Side-chain edits in a minibinder against bacterial IF-3

The target was bacterial translation initiation factor IF-3.

Target sequence: MAKINLRVNWQIRARKIRVIDVDGKQLGIMTPEEGIRIAEEKGLDLVEVAPHASPPVCRIMDYGKYMYEQKKRAREAKKHRRSAELKEIKLRYDTAEHDYNFKIRHAEEFLRSGKRVKVTVVFRGREIVHTDLGRKMLERVISDLSGVANVEQPPKMDGRTMSTLLSPKPEILREEEGGRDAEDEDE

Starting binder sequence: SDDEDEARLEELKKELDELADAADKNPDNREKLWNEFFRIFDEFIVLLYESDEEFAKEFESFFEAYQ

Backbone model:
């Protein structure tokens, strides 16, 4: 488990530091006191970004703004992970052709948008005797989506459901990356 | 997963150390190497915030105090 405490301004303990300006230009090696003065003249902070370097490396930046922006980026990354993590499509062993086609089109859309898809056949009561038909339904789904998906998990029975897990093919992800808007984001 | 996140964090940490060392030793490419360092540093901080509850708690405490 990695821990990091970013030392800022007077928290910096090194005798000498390498200072990088807000624009990325190296200002050279100096004392923390000198680096803080330069940062203060610009209304900014001095932040120790590489404490293990010799000498430690510090950067001049607006620390509060930087950390706020990284928090925002982290929220967006979590949102995209959850959005792309898993969508579920539910079927019955006897799903009618029209409803099947509708649901497969949705599964394809999810896969093309970079989402993993779990396809589940639910058995209720005496329907449990039809597990062979449920398996055939999922095998059909896998075949119908083989152009856009790899099988991450083959059909597997668990309690009263049978499911398979599909992941987008890498080549599909590359094709879609260039500007497709996600229509359904998780709230 | 936690194991995958921790492995990625260690990988990023190694890259940051190597880039800082390279920038120190290579004046001709120093600006380019620092640019790459900070690109990776941004990724490292985002991943830390996402994956390390202690870091996220300290960060949120800092942000509230800073405001």
């Amino acid at each position: 488990m990695a821990k990091i405490n970013l030392r800022v301004n007077w928290q910096i303990r090194a005798r000498k530091i390498r200072v990088i300006d807000v624009d990325g230009k190296q200002l050279g090696i100096m004392t923390p006191e000198e680096g803080i003065r330069i940062a203060e003249e610009k209304g900014l902070d001095l932040v120790e970004v590489a404490p293990h370097a010799s000498p430690p490396v510090c950067r001049i930046m607006d620390y509060g703004k930087y950390m706020y922006e990284q928090k925002k980026r982290a929220r967006e990354a979590k949102k995209h992970r959850r959005s792309a993590e898993l969508k579920e499509i539910k079927l019955r062993y006897d799903t009618a052709e029209h409803d099947y086609n509708f649901k497969i089109r949705h599964a394809e859309e999810f896969l093309r948008s970079g989402k993993r898809v779990k396809v589940t056949v639910v058995f209720r009561g005496r329907e449990i005797v039809h597990t062979d038909l449920g398996r055939k339904m999922l095998e059909r789904v896998i075949s119908d989506l083989s152009g856009v998906a790899n099988v991450e998990q083959p059909p597997k029975m668990d309690g009263r459901t049978m499911s398979t897990l599909l992941s987008p093919k890498p080549e599909i992800l590359r094709e879609e990356e260039g500007g497709r808007d996600a229509e359904d984001e998780d709230e | 997963s936690d194991d995958e996140d921790e492995a990625r964090l260690e990988e990023l940490k190694k890259e940051l150390d190597e880039l800082a060392d390279a920038a120190d030793k290579n004046p001709d490419n120093r600006e380019k190497l620092w640019n790459e360092f900070f690109r990776i540093f941004d990724e490292f901080i985002v991943l830390l915030y996402e994956s390390d509850e202690e870091f996220a708690k300290e960060f949120e405490s800092f942000f509230e105090a800073y405001q």

All structures here were computed, and every verdict on binding came from a predicted score for the interface, with nothing measured.

The first candidate, Y49F+F62Y, was strongly favored by the calculation over the starting design. In the binder's second helix, Y49 had rested on target K71 and A74, whereas F49 lay against M67, Q70 and K71. Losing the hydroxyl plausibly let the ring settle among the methionine and the aliphatic parts of the two polar side chains. In the third helix, Y62 kept the old contact with target Y63 and added G64. The gain could not be divided between the edits, and both went into the template, the best design so far, on which further edits were made.

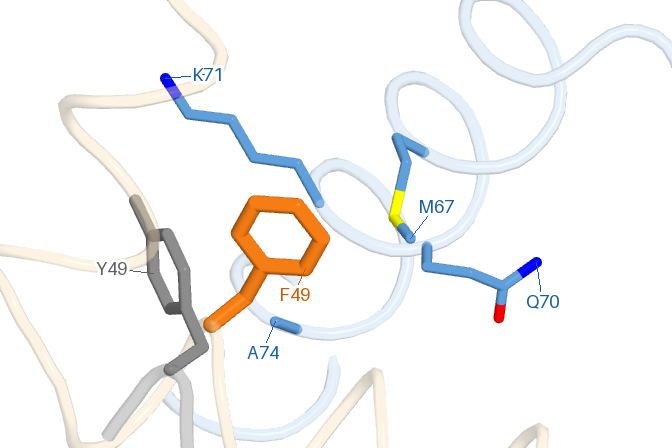
Y49F is shown with the old side chain in gray, the new one in orange, and target M67, Q70, K71 and A74 in blue. In every panel, a dashed line is a polar contact in that particular model; the text follows the consensus of the predictions, so the two can differ.

F38L+F41L was inferior to the template by the score. Both positions lay in the second helix, where F38 had covered target I20, V49 and R59, and F41 had covered L6, V49 and Y66. L38 retained only R59, and L41 only V49. Leucine is hydrophobic but smaller than phenylalanine, so the pair probably left this nonpolar surface underfilled.

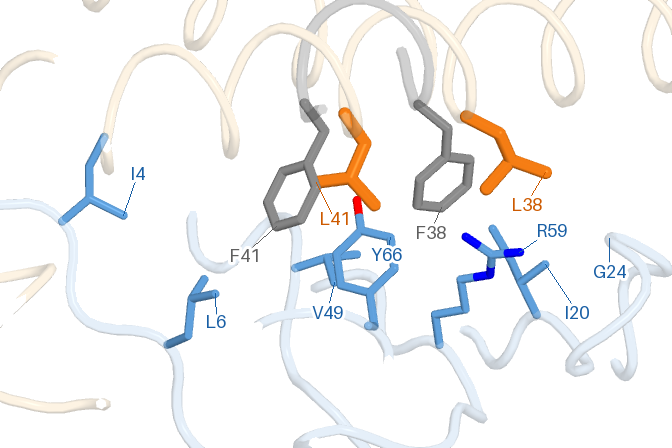
F38L and F41L are shown near target L6, I20, V49, R59 and Y66.

The calculation heavily disfavored F41M+F44D. No reliable pose emerged, so the new contacts were unknown. The edits removed both the ring at 41 and the second-helix ring that had leaned on target I4. Placing a charged aspartate beside an isoleucine may have been costly, since a carboxylate gives up its water there without gaining a partner.

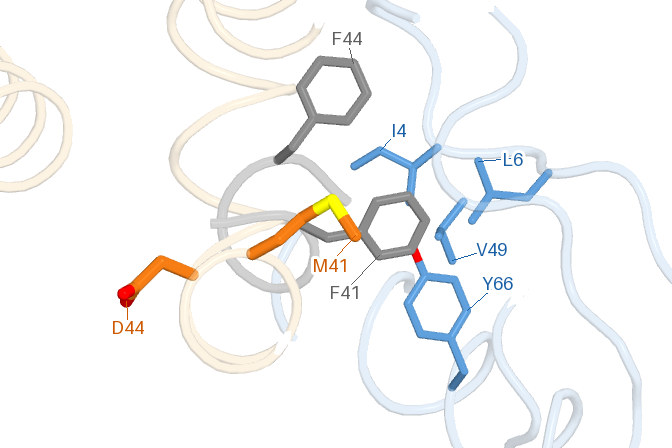
F41M and F44D are shown with target I4, L6, V49 and Y66.

E10W+F41L also came out inferior by the score. In the first helix, E10 had touched target A2, but the tryptophan found no lasting partner. L41 again held target V49 while letting go of L6 and Y66. The pose shifted, and the salt bridge from binder D24 to target R18 was lost. The recurring pattern suggested that leucine was too small at 41, although the tryptophan could have contributed.

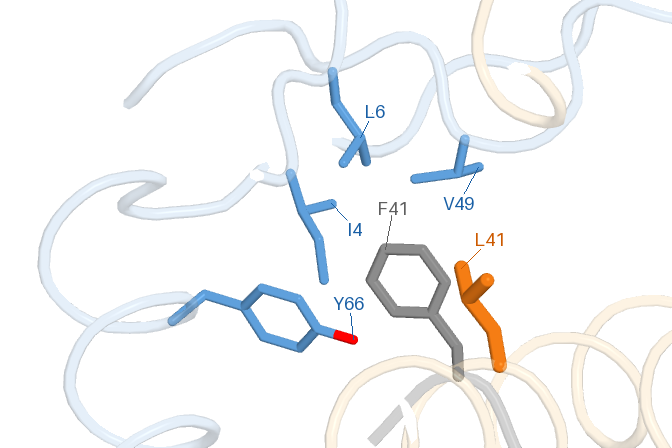
F41L is shown beside target I4, L6, V49 and Y66.

F41M+Q67I was disfavored by the calculation. Position 67, at the binder's C-terminus, had no steady contact with the target before or after. M41 reached target L6 and V49 but missed Y66, and binder I45 lost its contact with that tyrosine too. Neither leucine nor methionine had reached target Y66 from position 41, which suggested that a broad aromatic ring was needed to span the patch.

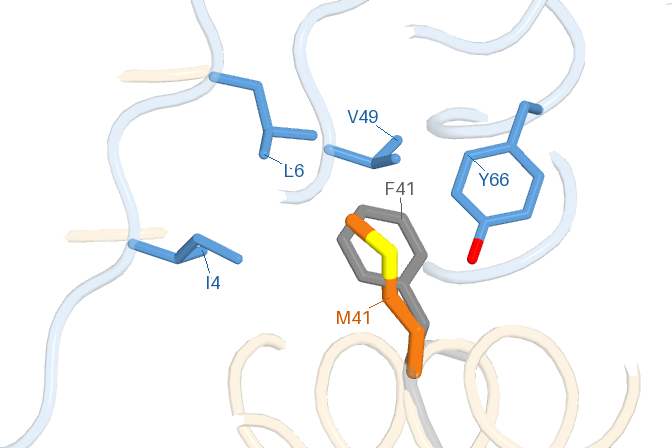
F41M is shown among target I4, L6, V49 and Y66.

By the score, Y62F+Y66F was inferior to the template. In the binder's third helix, Y62 had lain against target Y63 and G64, while binder Y66 had hydrogen-bonded to target D62 and touched G64, K65 and Y68. Neither phenylalanine kept a steady contact. As only the hydroxyls had been removed, these groups may have helped hold the end of the helix against a partly polar surface.

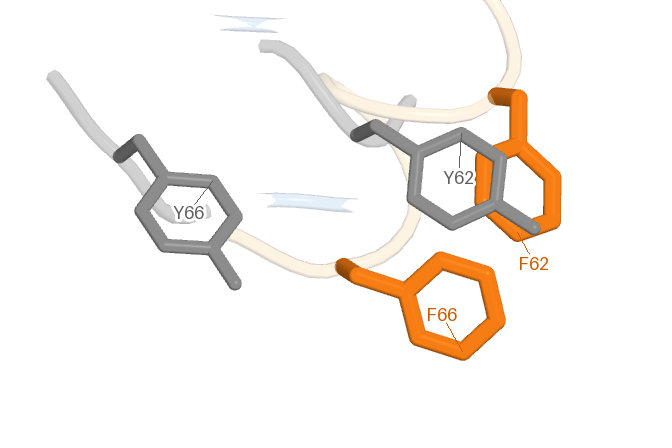
Y62F and Y66F are shown with the old binder laid onto the new pose and no target residue near enough to draw.

F44L+E50M was superior by the score. Leucine at 44 kept the contact with target I4. Farther along the second helix, E50 had touched target A74, hydrogen-bonded to the backbone of K78 and formed a salt bridge with R81. M50 gave up the polar bonds and lay along A74, A77, K78 and R81. Alanines and the aliphatic stems of lysine and arginine can form a nonpolar bed, which may have suited methionine better than an exposed ion pair suited glutamate. Binder D52 also gained a hydrogen bond to the backbone of target K3, while binder K13 reached I4 and E54 reached M1. Neither edit was tested alone, and the pair was carried forward in the new template.

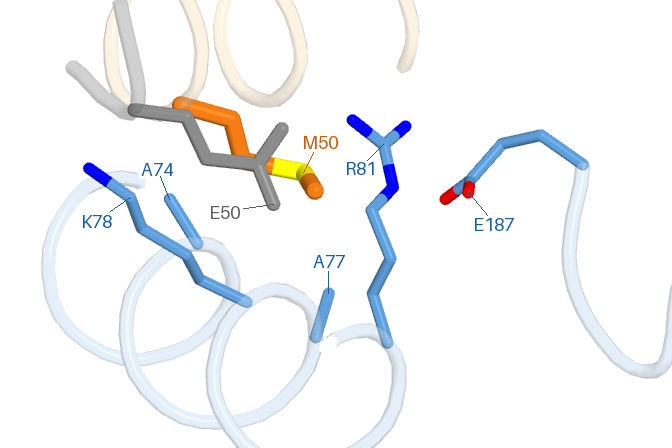
E50M is shown with target A74, A77, K78 and R81.

With D3E+F59Q, the score was essentially unchanged, so the template was kept. Position 3, in the first helix, had no stable contact with either side chain. In the third helix, F59 had rested on target M67, whereas Q59 hydrogen-bonded to target Y63. Binder Y66 gained a hydrogen bond to target D62, but the contacts of binder D52 and E54 with the target's N-terminus weakened. These gains and losses may have roughly cancelled.

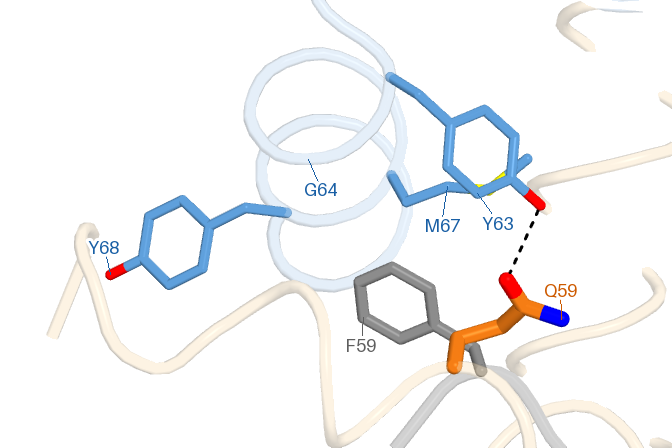
F59Q is shown near target Y63, G64, M67 and Y68.

F38M+F63V was strongly disfavored by the calculation. M38 kept target V49 and R59 but lost I20. Position 63, in the third helix, had no steady target contact as either phenylalanine or valine. The pose moved, however, and binder K13 and L44 left target I4 while binder I45 left M67. The contacts at the edited positions did not readily explain so large a drop.

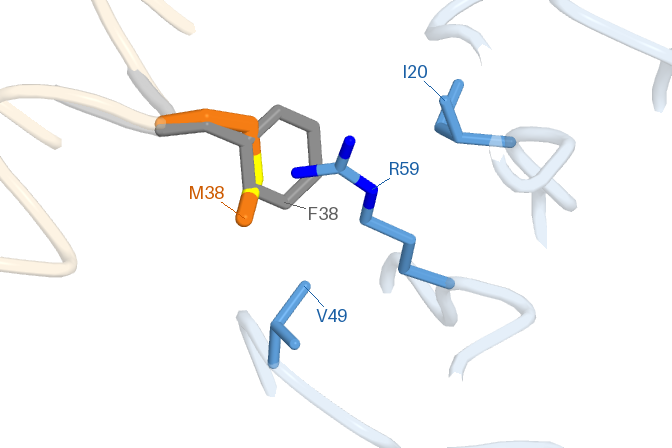
F38M is shown with target I20, V49 and R59.

F49I+D52Q proved far inferior by the score. I49 still touched target M67, Q70 and K71, and added I4 and A74. In the loop after the second helix, Q52 leaned on target I4 in place of the aspartate's hydrogen bond to the K3 backbone. The pose shifted, and binder K13 and L44 lost I4. A longer list of neighbors therefore did not mean tighter predicted binding. The branched isoleucine may have fitted less well than a flat ring, or the lost hydrogen bond may have loosened the target's N-terminus.

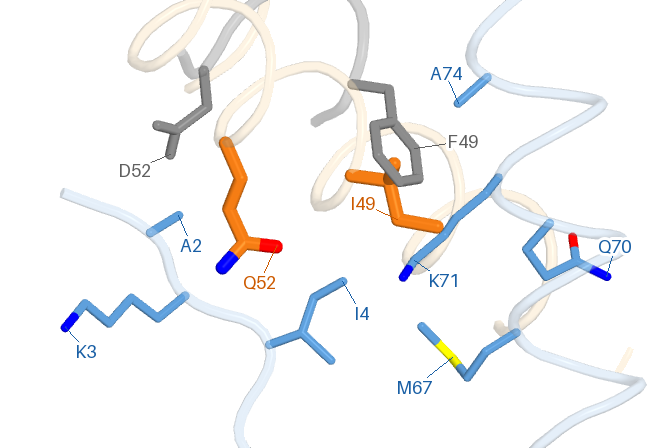
F49I and D52Q are shown near target K3, I4, M67, Q70, K71 and A74, with the old binder laid onto the new pose.

The calculation neither favored nor disfavored A22L+F38M. Position 22, in the first helix, stayed clear of the target. M38 again kept target V49 and R59 without I20, while binder W34 gained target A50. Methionine thus seemed tolerable at 38, which cast suspicion on F63V in the earlier pairing. Binder F63 may have supported the binder's own fold, although that was only an inference.

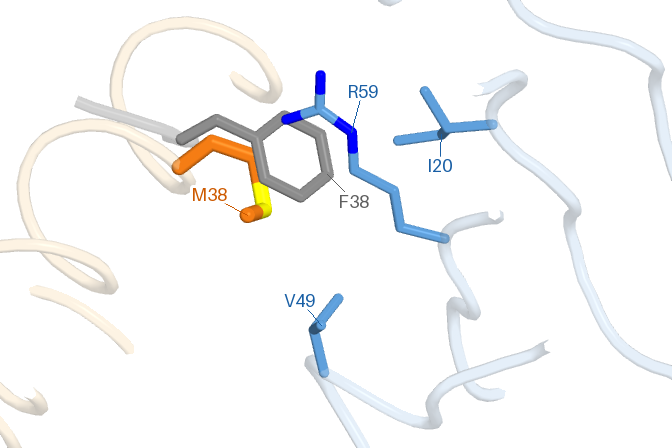
F38M is shown beside target I20, V49 and R59.

D5Y+F49Y was markedly inferior by the score. In the first helix, D5 had formed a salt bridge with target R81, which Y5 replaced with a hydrogen bond and packing. Y49 left target M67 and Q70 and returned to K71 and A74, its partners in the starting design. The pose shifted, and binder D52 lost its hydrogen bond to target K3. This supported the idea that a hydroxyl at 49 kept the ring from its better seat, though the lost salt bridge could also have mattered.

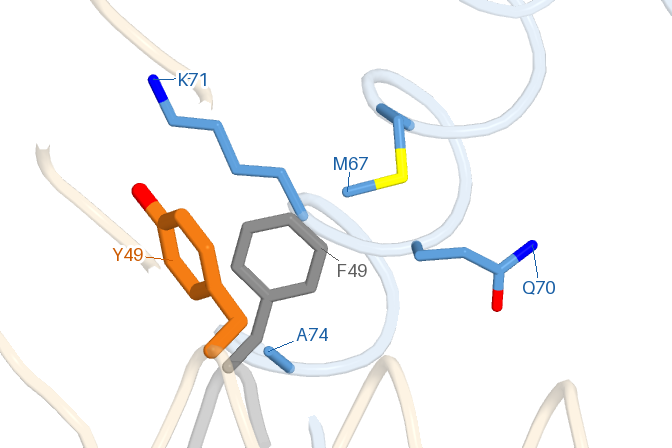
F49Y is shown with target M67, Q70, K71 and A74.

F38M+F59Q scored about level with the template. As before, M38 gave up target I20, and Q59 exchanged packing on target M67 for a hydrogen bond to Y63. In a shifted pose, binder D24 lost its salt bridge with target R18 but hydrogen-bonded to the backbone of S54. Both edits had now appeared in different neutral pairings, so neither ring seemed indispensable, and neither edit was adopted.

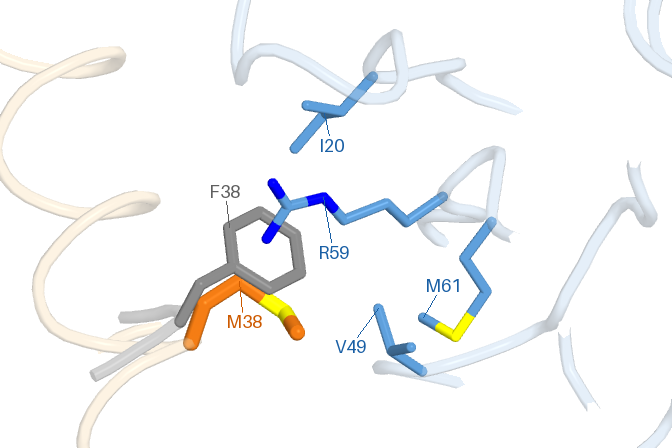
F38M is shown near target I20, V49, R59 and M61.

I45Y+F49Y was disfavored by a wide margin, and the calculation gave no trustworthy pose. In the template, I45 had sat against target Y66, M67 and Q70, a helical turn from F49, which shared M67 and Q70. Two bulky, hydroxyl-bearing rings may have crowded this stretch of the target's helix, but there were no new contacts from which to confirm it.

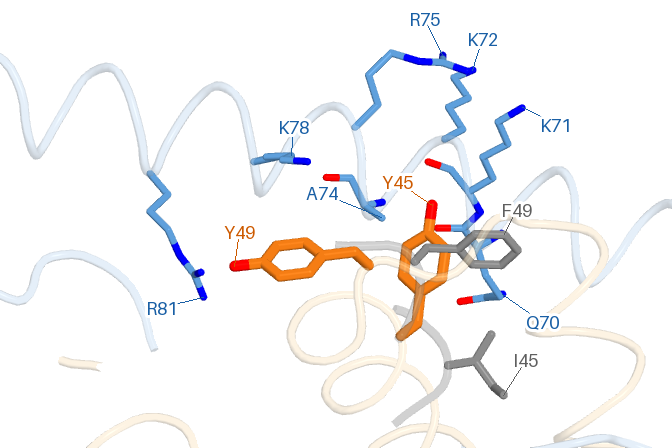
I45Y and F49Y are shown near target Q70, K71, A74 and K78, with the variant laid onto the template's pose.

For F59W+E60A, the score was inferior to the template's. Both positions lay in the third helix. W59 lost the contact with target M67 and found no steady replacement, while A60 gave up the salt bridge with target K71 and only grazed K3. The pose moved, separating binder F37 from target V49 and binder L44 from I4. Since glutamine had been tolerated at 59, the likelier causes were the bulk of tryptophan or the missing charge at 60.

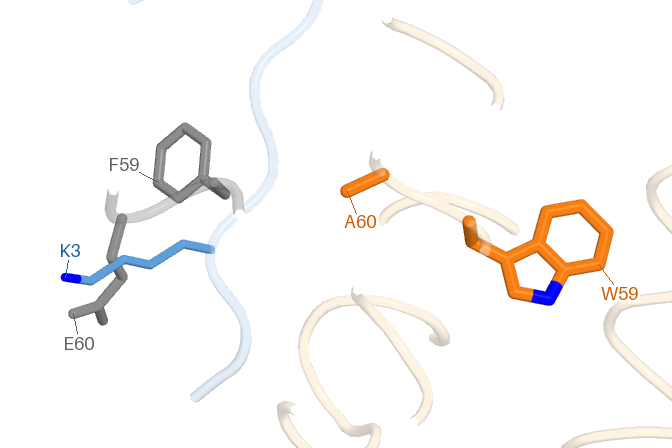
F59W and E60A are shown near target K3, with the old binder laid onto the new pose.

The best design overall carried F44L+Y49F+E50M+F62Y. It was far superior to the start by the score, and its interface was predicted with confidence.

Final binder sequence: SDDEDEARLEELKKELDELADAADKNPDNREKLWNEFFRIFDELIVLLFMSDEEFAKEFESYFEAYQ

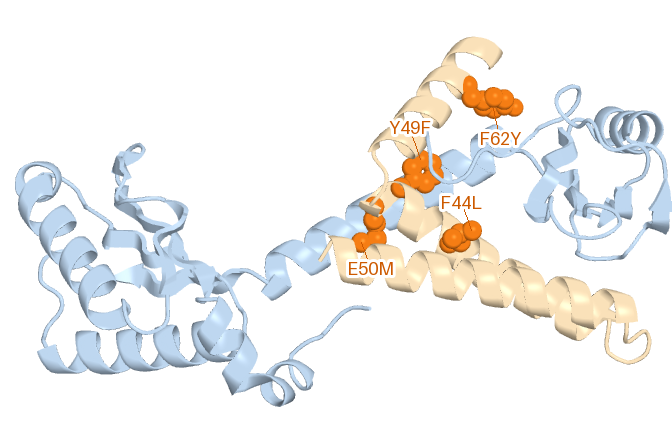
The final complex is shown with the target in pale blue, the binder in pale orange, and side chains that differ from the start as orange spheres.

Taken together, the predictions favored a hydrophobic face on the binder's second helix. Binder W34, F37 and F38 covered the patch around target I20, V49, A50 and V57, with methionine an acceptable substitute at 38. The preferred residues were phenylalanine at 41, spanning target L6, V49 and Y66, isoleucine at 45 and phenylalanine at 49 against target M67 and Q70, leucine at 44 on target I4, and methionine at 50 along target A74 to R81. Around this core, the best design kept tyrosines at 62 and 66, phenylalanine at 63, the D52 hydrogen bond to target K3, and salt bridges from binder D5, D24 and E60 to target R81, R18 and K71.

The predictions argued against smaller side chains at 41 or 63, a charge at 44, tyrosine at 45 or 49, isoleucine at 49, tryptophan at 59, and removal of the hydroxyls at 62 and 66. Because the edits came in pairs, these warnings were firmest where the pattern recurred, at binder positions 41 and 49.